# Nanobody substitutions at the surface of a DUF2493 protein

The target was a DUF2493 domain-containing protein from Trinickia symbiotica, and the sequence used may represent a single domain. Its site combined helices and loops, with exposed tryptophans among charged side chains.

Target sequence: MVEDDLRSSIGSKHPLVVAGFSGLGYADPAHLDRQFREILNQKIKKHGRHNLIVVAGATDEGIGRVYDLAREEGIATRGIVSSEAQRWGTKISPSCQHVIYVKRPEDDWNVTSPEGDSYMVRAALGGSFLAFGGGEVAVTEATEALNKGIRTELFPEFEPDPKKVEARRAKEKAKALEKGTDYKDFNATPLRDFVQQRSRGRLKSTPAVDWLTGC

Starting nanobody (VHH): QVQLVESGGGLVQAGGSLRLSCAASGRTDSLSAIGWFRQAQGKEREFVATIVLVNGNTYYTNSVKGRFTISRDDATNTVYLQMNSLKPEDTAIYYCAALDKDSYPGGKTDESMDYWGQGTQVTVSS

This is the structural model for those sequences.
Amino acid sequence: MVEDDLRSSIGSKHPLVVAGFSGLGYADPAHLDRQFREILNQKIKKHGRHNLIVVAGATDEGIGRVYDLAREEGIATRGIVSSEAQRWGTKISPSCQHVIYVKRPEDDWNVTSPEGDSYMVRAALGGSFLAFGGGEVAVTEATEALNKGIRTELFPEFEPDPKKVEARRAKEKAKALEKGTDYKDFNATPLRDFVQQRSRGRLKSTPAVDWLTGC
Amino acid sequence: QVQLVESGGGLVQAGGSLRLSCAASGRTDSLSAIGWFRQAQGKEREFVATIVLVNGNTYYTNSVKGRFTISRDDATNTVYLQMNSLKPEDTAIYYCAALDKDSYPGGKTDESMDYWGQGTQVTVSS
């Protein structure tokens, strides 16, 4: 079902699977746009415009900006989201041409397969996985992509919108008080931390694998 | 901000009916959906029903399908949960909840809702 829809959507194209901040947005959206346009130009030169497809989380906010940029270049677009997005009316980018809904139980916003791996990462097989900052989901997906030998390009310098971070922390504090649980500020930049830890204590990435970025 | 105020809870005999109301106020145009959760004593809060505001589509947990109907009145910014054929296992605190258009929760939905009402008790006697 989802696997078949992925295959028919991608075909023989080179998928550019893109992760980053969604609801938390970006502190500098113009920087994201410039960086992604540069990458698109490189990929178009290498693969041809009609042999590319941009895949992301379908939503309009934050990293969803890549859909507009792809459509400006005539590049096909697809989204992968939990079926919870239909149930709760999540706003889908108008530039996402087709959405693959991963059927999940109630209250499950993940896009994982029955085997436990990400359908977002599966979409990146034979192509590239790109992350422009991002949260815990982006770290999980980057880790899976690296483990599967997928070309992975991480841009940890991108930060979320500080006003949206503050607003989310306020909501999480209120929920903790309502439940009577301890509150701790969530980590707003897990992908940056992930890249820093890999650079500090790990084998250096080569440019050909692009496991670490901002270097 | 958005405020949600529930009403309509109470004590009812099994087989009876109740209608819950959720009055929404504030920046309600920012919302994608309004729904209901419930929490029985000693259990986790669970999804009951939701209505998607842009298209009116409704969704229900399996245990209430055919018995509960969620609806809205745009003129009064109110969402209703009509509960028919009530059973003792429907006894719970019922919460109205809403999600902003730009929210995409990364986990459990009850931790992800942007706005919550105070809750209203529904008790179904045998």

All structures and effects on binding were computed, not measured. Residues are numbered sequentially along each chain, without an antibody numbering scheme. Each design was made from, and compared with, the parent sequence, meaning the best one up to that point. All substitutions were in the nanobody.

## CDR2 position 54 and CDR3 position 111

Val54Ser changed a CDR2 residue that had no steady contact with the target. The modelled interface improved, and the design became the parent sequence. Ser54 made no steady contact either. An unfavorable approach of nanobody Asp102 to target Glu61 disappeared, but no direct contact explained the gain.

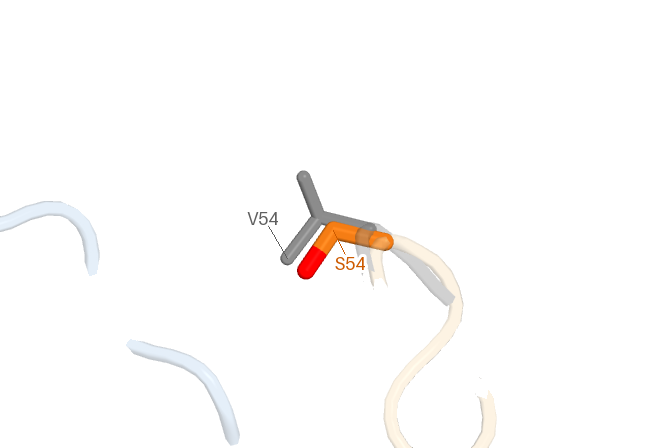
Val54Ser is shown with no target residue near enough to draw; close-ups color the old side chain gray, the new one orange and target residues blue. The close-ups each come from a single predicted structure, whose polar contacts are dashed; the text counts only contacts that most of the models share.

Glu111Asp shortened a CDR3 side chain that lay near the like-charged target Glu172. It was predicted to improve binding and was carried forward. Asp111 remained near Glu172 but gained packing, a salt bridge and a backbone hydrogen bond with target Lys175. The shorter side chain probably placed its charge better for this lysine.

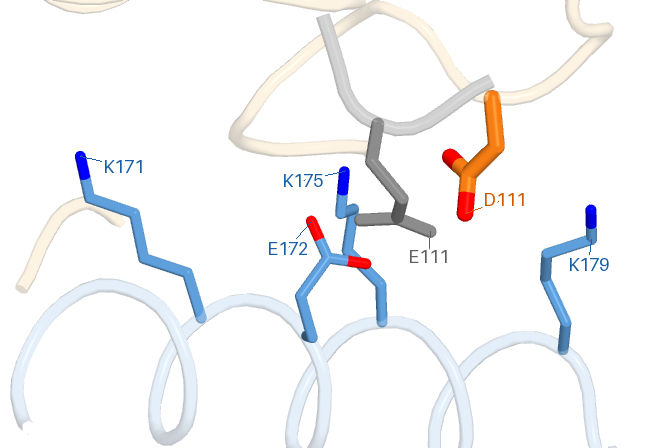
Glu111Asp is shown with target Lys171, Glu172, Lys175 and Lys179.

Asp111Asn neutralized the residue paired with target Lys175. The modelled interface deteriorated sharply. The backbone hydrogen bond survived, but the salt bridge was lost, and neither Asn111 nor nanobody Trp116 packed against the lysine. The attraction to Lys175 apparently outweighed any repulsion from target Glu172.

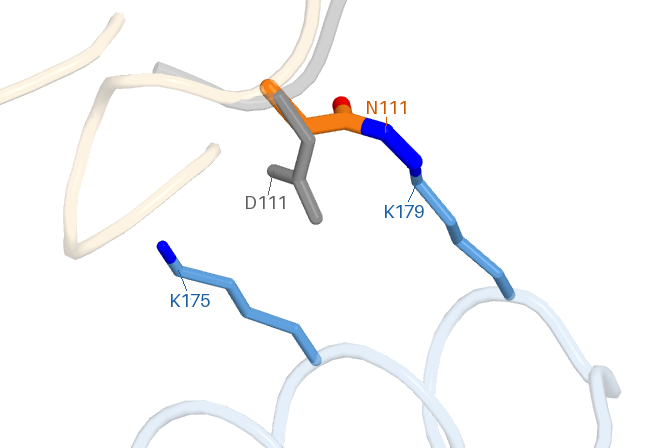
Asp111Asn is shown with target Lys175 and Lys179.

## The surface around target Arg87, Trp88 and Trp109

Tyr59Ile replaced a CDR2 ring that rested on target Gln86 and Arg87. Predicted binding was severely impaired, and no reliable pose emerged. A branched aliphatic side chain probably could not cover these long polar residues as a flat ring did.

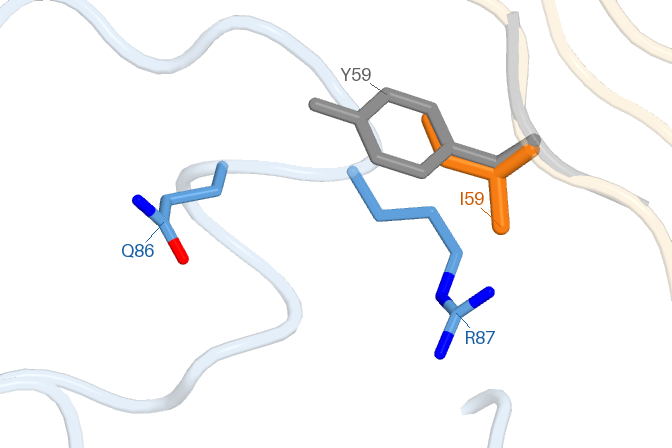
Tyr59Ile is overlaid on the parent's pose, beside target Gln86 and Arg87.

Thr109Val exchanged a hydroxyl for a methyl group at a CDR3 position that only grazed target Asp107. The modelled interface improved, giving a new parent sequence. Val109 packed against target Glu84, Trp88, Asp107, Asp108 and Trp109, and its backbone hydrogen-bonded to that of Asp107. Nanobody Thr50 gained a hydrogen bond to the target Arg87 backbone, and nanobody Ser112 one to target Trp109, while framework contacts with target Glu106 were lost. The nonpolar side chain probably let the loop settle against the tryptophans.

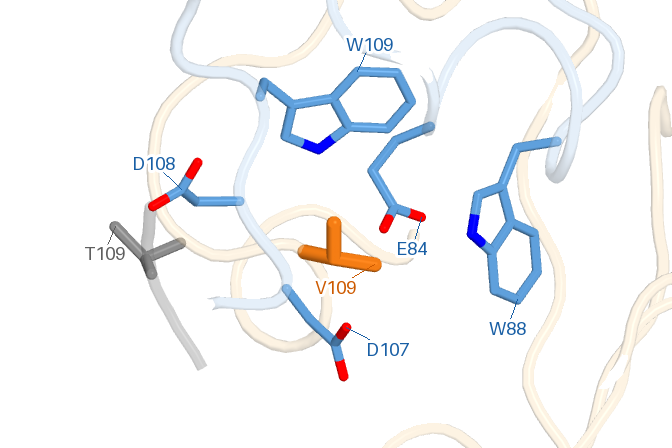
Thr109Val is shown with the old nanobody overlaid on the new pose, among target Glu84, Trp88, Asp107, Asp108 and Trp109.

Met113Trp enlarged a CDR3 residue that lay against target Trp88 and made a backbone hydrogen bond to target Lys175. A large deterioration followed, and the model could not place the nanobody with confidence. The rigid indole was probably too bulky for the space beside Trp88.

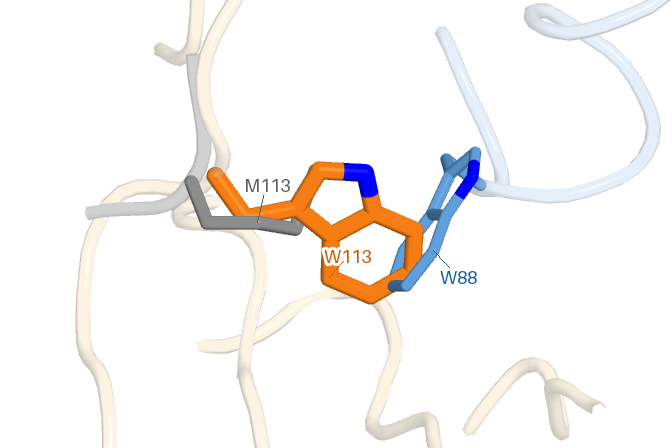
Met113Trp is overlaid on the parent's pose, beside target Trp88.

Pro105Ile replaced a CDR3 proline that packed against target Trp109. The substitution was predicted to impair binding greatly and left the pose uncertain. Because isoleucine is also nonpolar, the loss suggested a need for proline's compact ring or its restraint on the backbone.

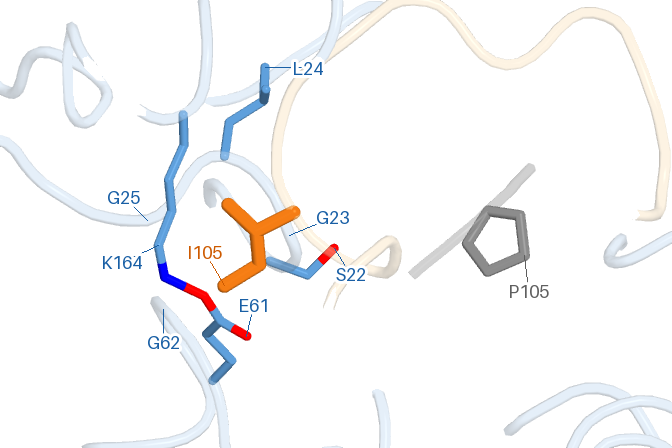
Pro105Ile is overlaid on the parent's pose, near target Gly23, Leu24, Glu61 and Lys164.

Met113Leu put a branched side chain at the position touching target Trp88 and Lys175. The modelled interface scarcely changed, and the parent sequence was retained. Leu113 preserved both interactions, although nanobody Thr50 stopped packing against target Arg87. A nonpolar residue of about methionine's size appeared sufficient.

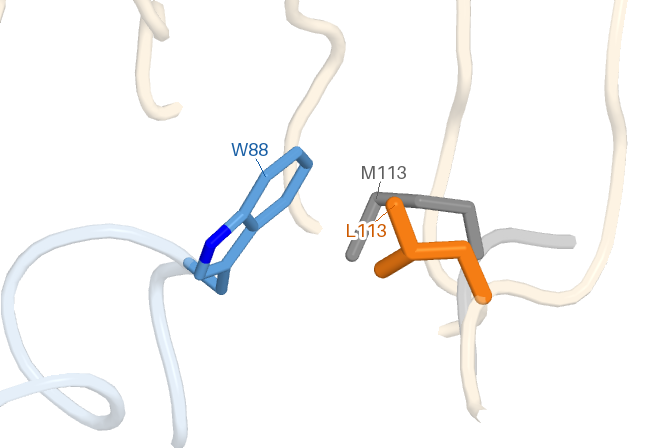
Met113Leu is shown with target Trp88.

Gly35Ser added a side chain to a CDR1 position in marginal contact with target Trp88. The modelled interface deteriorated markedly, with no dependable pose. Glycine may have left room that the tryptophan or neighboring nanobody residues needed.

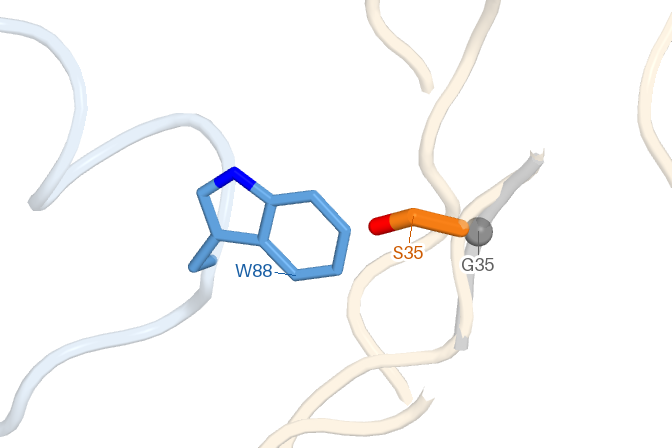
Gly35Ser is overlaid on the parent's pose, beside target Trp88.

Ser32Asp altered a CDR1 residue that hydrogen-bonded to the backbone of target Trp88. Predicted binding fell steeply, and the complex had no well-defined arrangement. Unlike a hydroxyl, a carboxylate cannot donate a hydrogen bond, which may have mattered beside the target backbone.

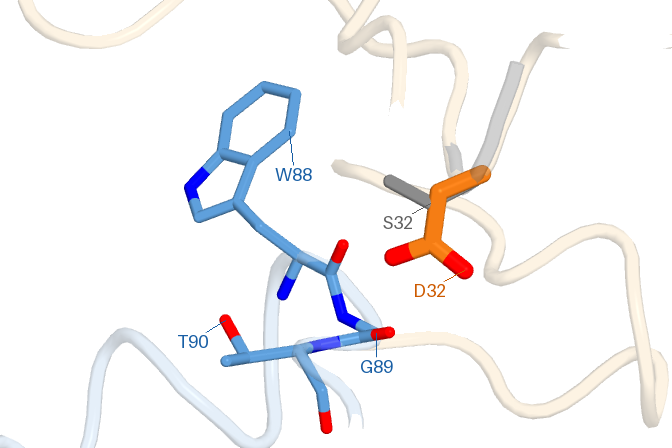
Ser32Asp is overlaid on the parent's pose, near target Trp88, Gly89 and Thr90.

Tyr59Trp enlarged the ring lying on target Gln86 and Arg87. Predicted binding stayed about level, and the substitution was not adopted. Trp59 kept that packing and added a hydrogen bond to the Gln86 backbone. Together with the isoleucine result, this suggested that an aromatic face mattered more than the particular ring.

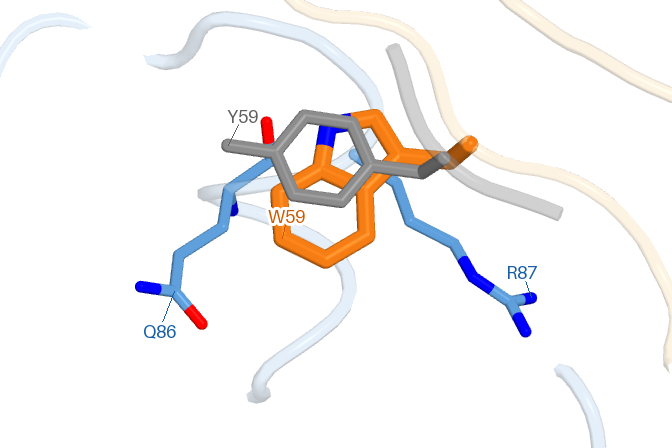
Tyr59Trp is shown with target Gln86 and Arg87.

Tyr59Gly + Val109Gln removed the ring on target Gln86 and Arg87 and lengthened the residue that met target Trp88 and Trp109. The modelled interface deteriorated severely, and no credible pose remained. Either lost aromatic packing or a polar amide beside the tryptophans could have been responsible, since neither substitution was tested alone.

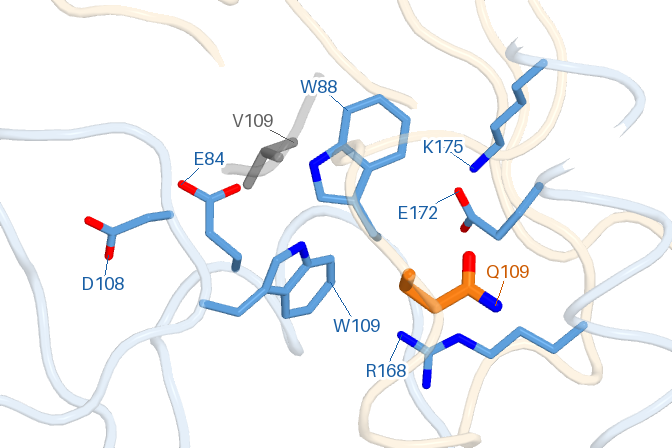
Val109Gln is overlaid on the parent's pose, with target neighbors including Glu84, Trp88, Asp108 and Trp109.

## The CDR3 loop and its CDR1 neighbor

Tyr104Phe + Met113Leu removed the hydroxyl from a CDR3 ring touching target Gly23 and again changed the methionine contacting target Trp88 and Lys175. The pair was predicted to improve binding and became the parent sequence. Phe104 packed against target Gly23, Leu24, Ala167, Arg168 and Lys171, while nanobody Asp102 gained a backbone hydrogen bond to Lys171. Leu113 kept the methionine's contacts and had been neutral alone, which pointed to Phe104 as the source of the gain. Without a hydroxyl, the ring probably fitted better among the nonpolar parts of these target residues.

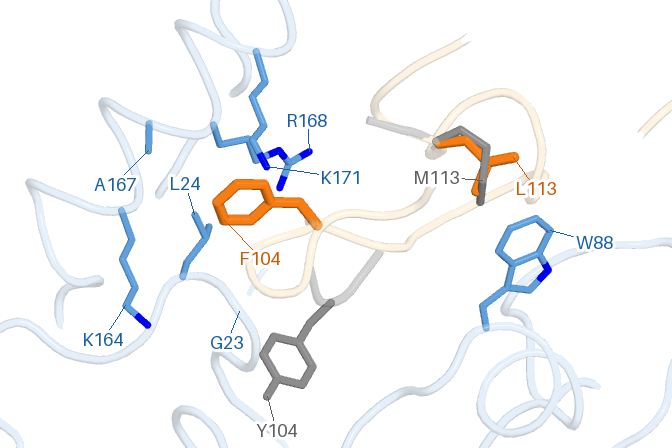
Tyr104Phe + Met113Leu is shown with target Gly23, Leu24, Trp88, Lys164, Ala167, Arg168 and Lys171.

Gly107Tyr placed a large ring on a CDR3 residue whose backbone hydrogen-bonded to that of target Trp109. The modelled interface deteriorated greatly. That bond persisted and nanobody Ser112 gained packing against Trp109, but nanobody Asp102 lost its bond to target Lys171. The loop may have been strained, although the contacts did not fully explain so large an effect.

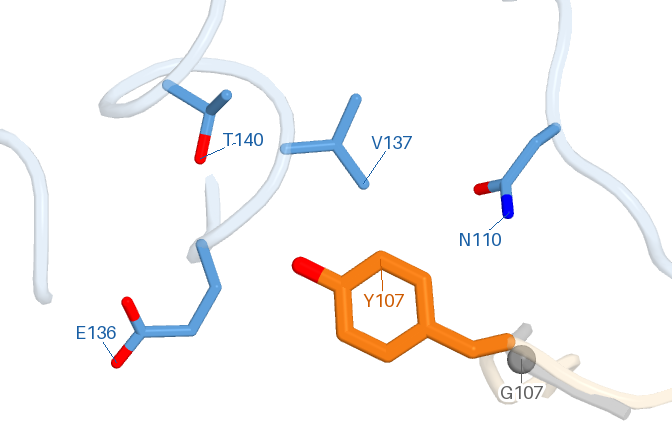
Gly107Tyr is shown with target Asn110, Glu136, Val137 and Thr140.

Gly106Ser changed the adjacent glycine, which only brushed target Trp109. It was predicted to impair binding, though less drastically. Ser106 made the same faint contact, while nanobody Asp102 and Phe104 both lost their interactions with target Lys171. Glycine's backbone freedom probably helped the loop reach this lysine.

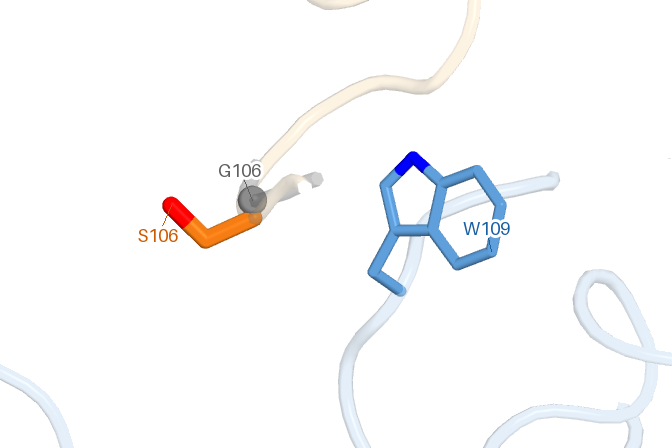
Gly106Ser is shown with target Trp109.

Pro105Thr introduced a small polar residue in place of the proline against target Trp109. The modelled interface was far poorer, and its pose could not be resolved. Both polar and nonpolar replacements had now impaired predicted binding, consistent with a role for proline in shaping the loop.

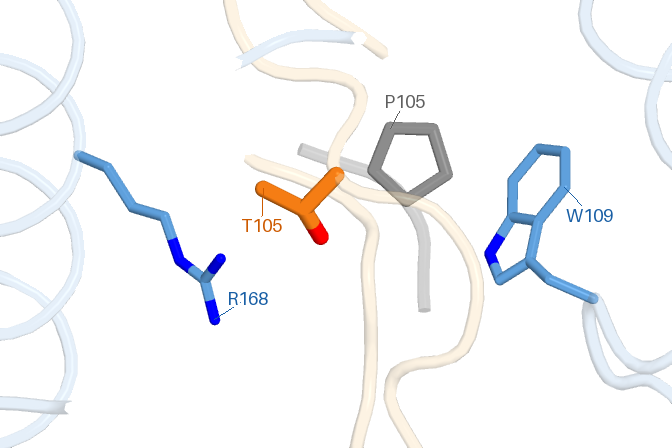
Pro105Thr is overlaid on the parent's pose, near target Trp109 and Arg168.

Ser32Ile + Asp114Gln replaced the CDR1 serine bonded to the target Trp88 backbone and the CDR3 aspartate that packed and formed a salt bridge with target Lys171. Predicted binding was heavily impaired, with no trustworthy pose. The pair removed both a hydroxyl and a complementary charge, and their effects could not be separated.

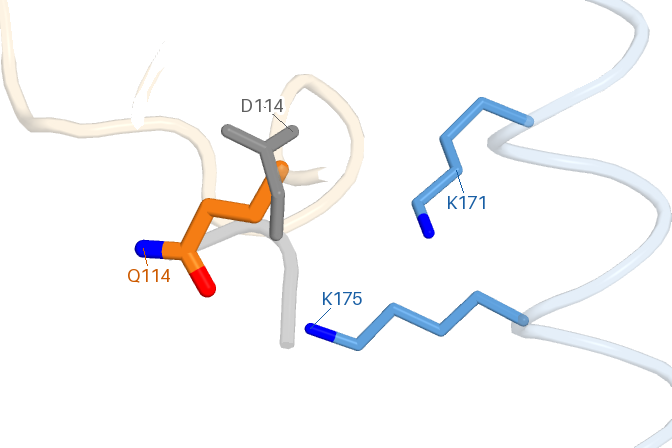
Asp114Gln is overlaid on the parent's pose, beside target Lys171 and Lys175.

## The complete interface

The best design carried Val54Ser + Tyr104Phe + Thr109Val + Glu111Asp + Met113Leu. Its interface was modelled with confidence, and its predicted binding was far better than that of the starting nanobody.

Final sequence: QVQLVESGGGLVQAGGSLRLSCAASGRTDSLSAIGWFRQAQGKEREFVATIVLSNGNTYYTNSVKGRFTISRDDATNTVYLQMNSLKPEDTAIYYCAALDKDSFPGGKVDDSLDYWGQGTQVTVSS

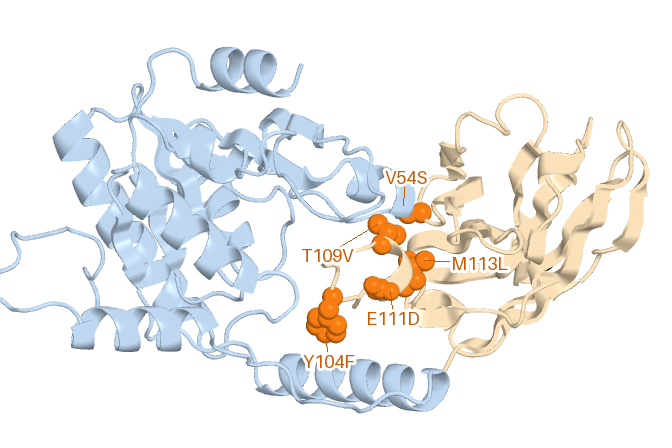
The final complex is shown with the target in pale blue, the nanobody in pale orange and the substituted side chains as orange spheres.

The predictions favored a binder that enclosed target Trp88 and Trp109 with closely fitted nonpolar residues. On the nanobody, these included Ala33, Phe37, Phe47, Leu99, Pro105, Val109 and either methionine or leucine at 113. They also favored tyrosine or tryptophan at 59 over target Gln86 and Arg87, and phenylalanine at 104 between target Leu24 and the helix bearing Arg168.

Among the nanobody's polar residues, serine at 32 suited the target Trp88 backbone. Aspartate was preferred at 111 near target Lys175, although the final model retained only its backbone hydrogen bond. Asp114 paired with target Lys171, but its contribution was not isolated.

The predictions disfavored adding side chains at nanobody Gly35, Gly106 or Gly107, replacing Pro105, and losing the ring at 59. They also argued against a charge at 32, a neutral amide at 111 and a residue as bulky as tryptophan at 113.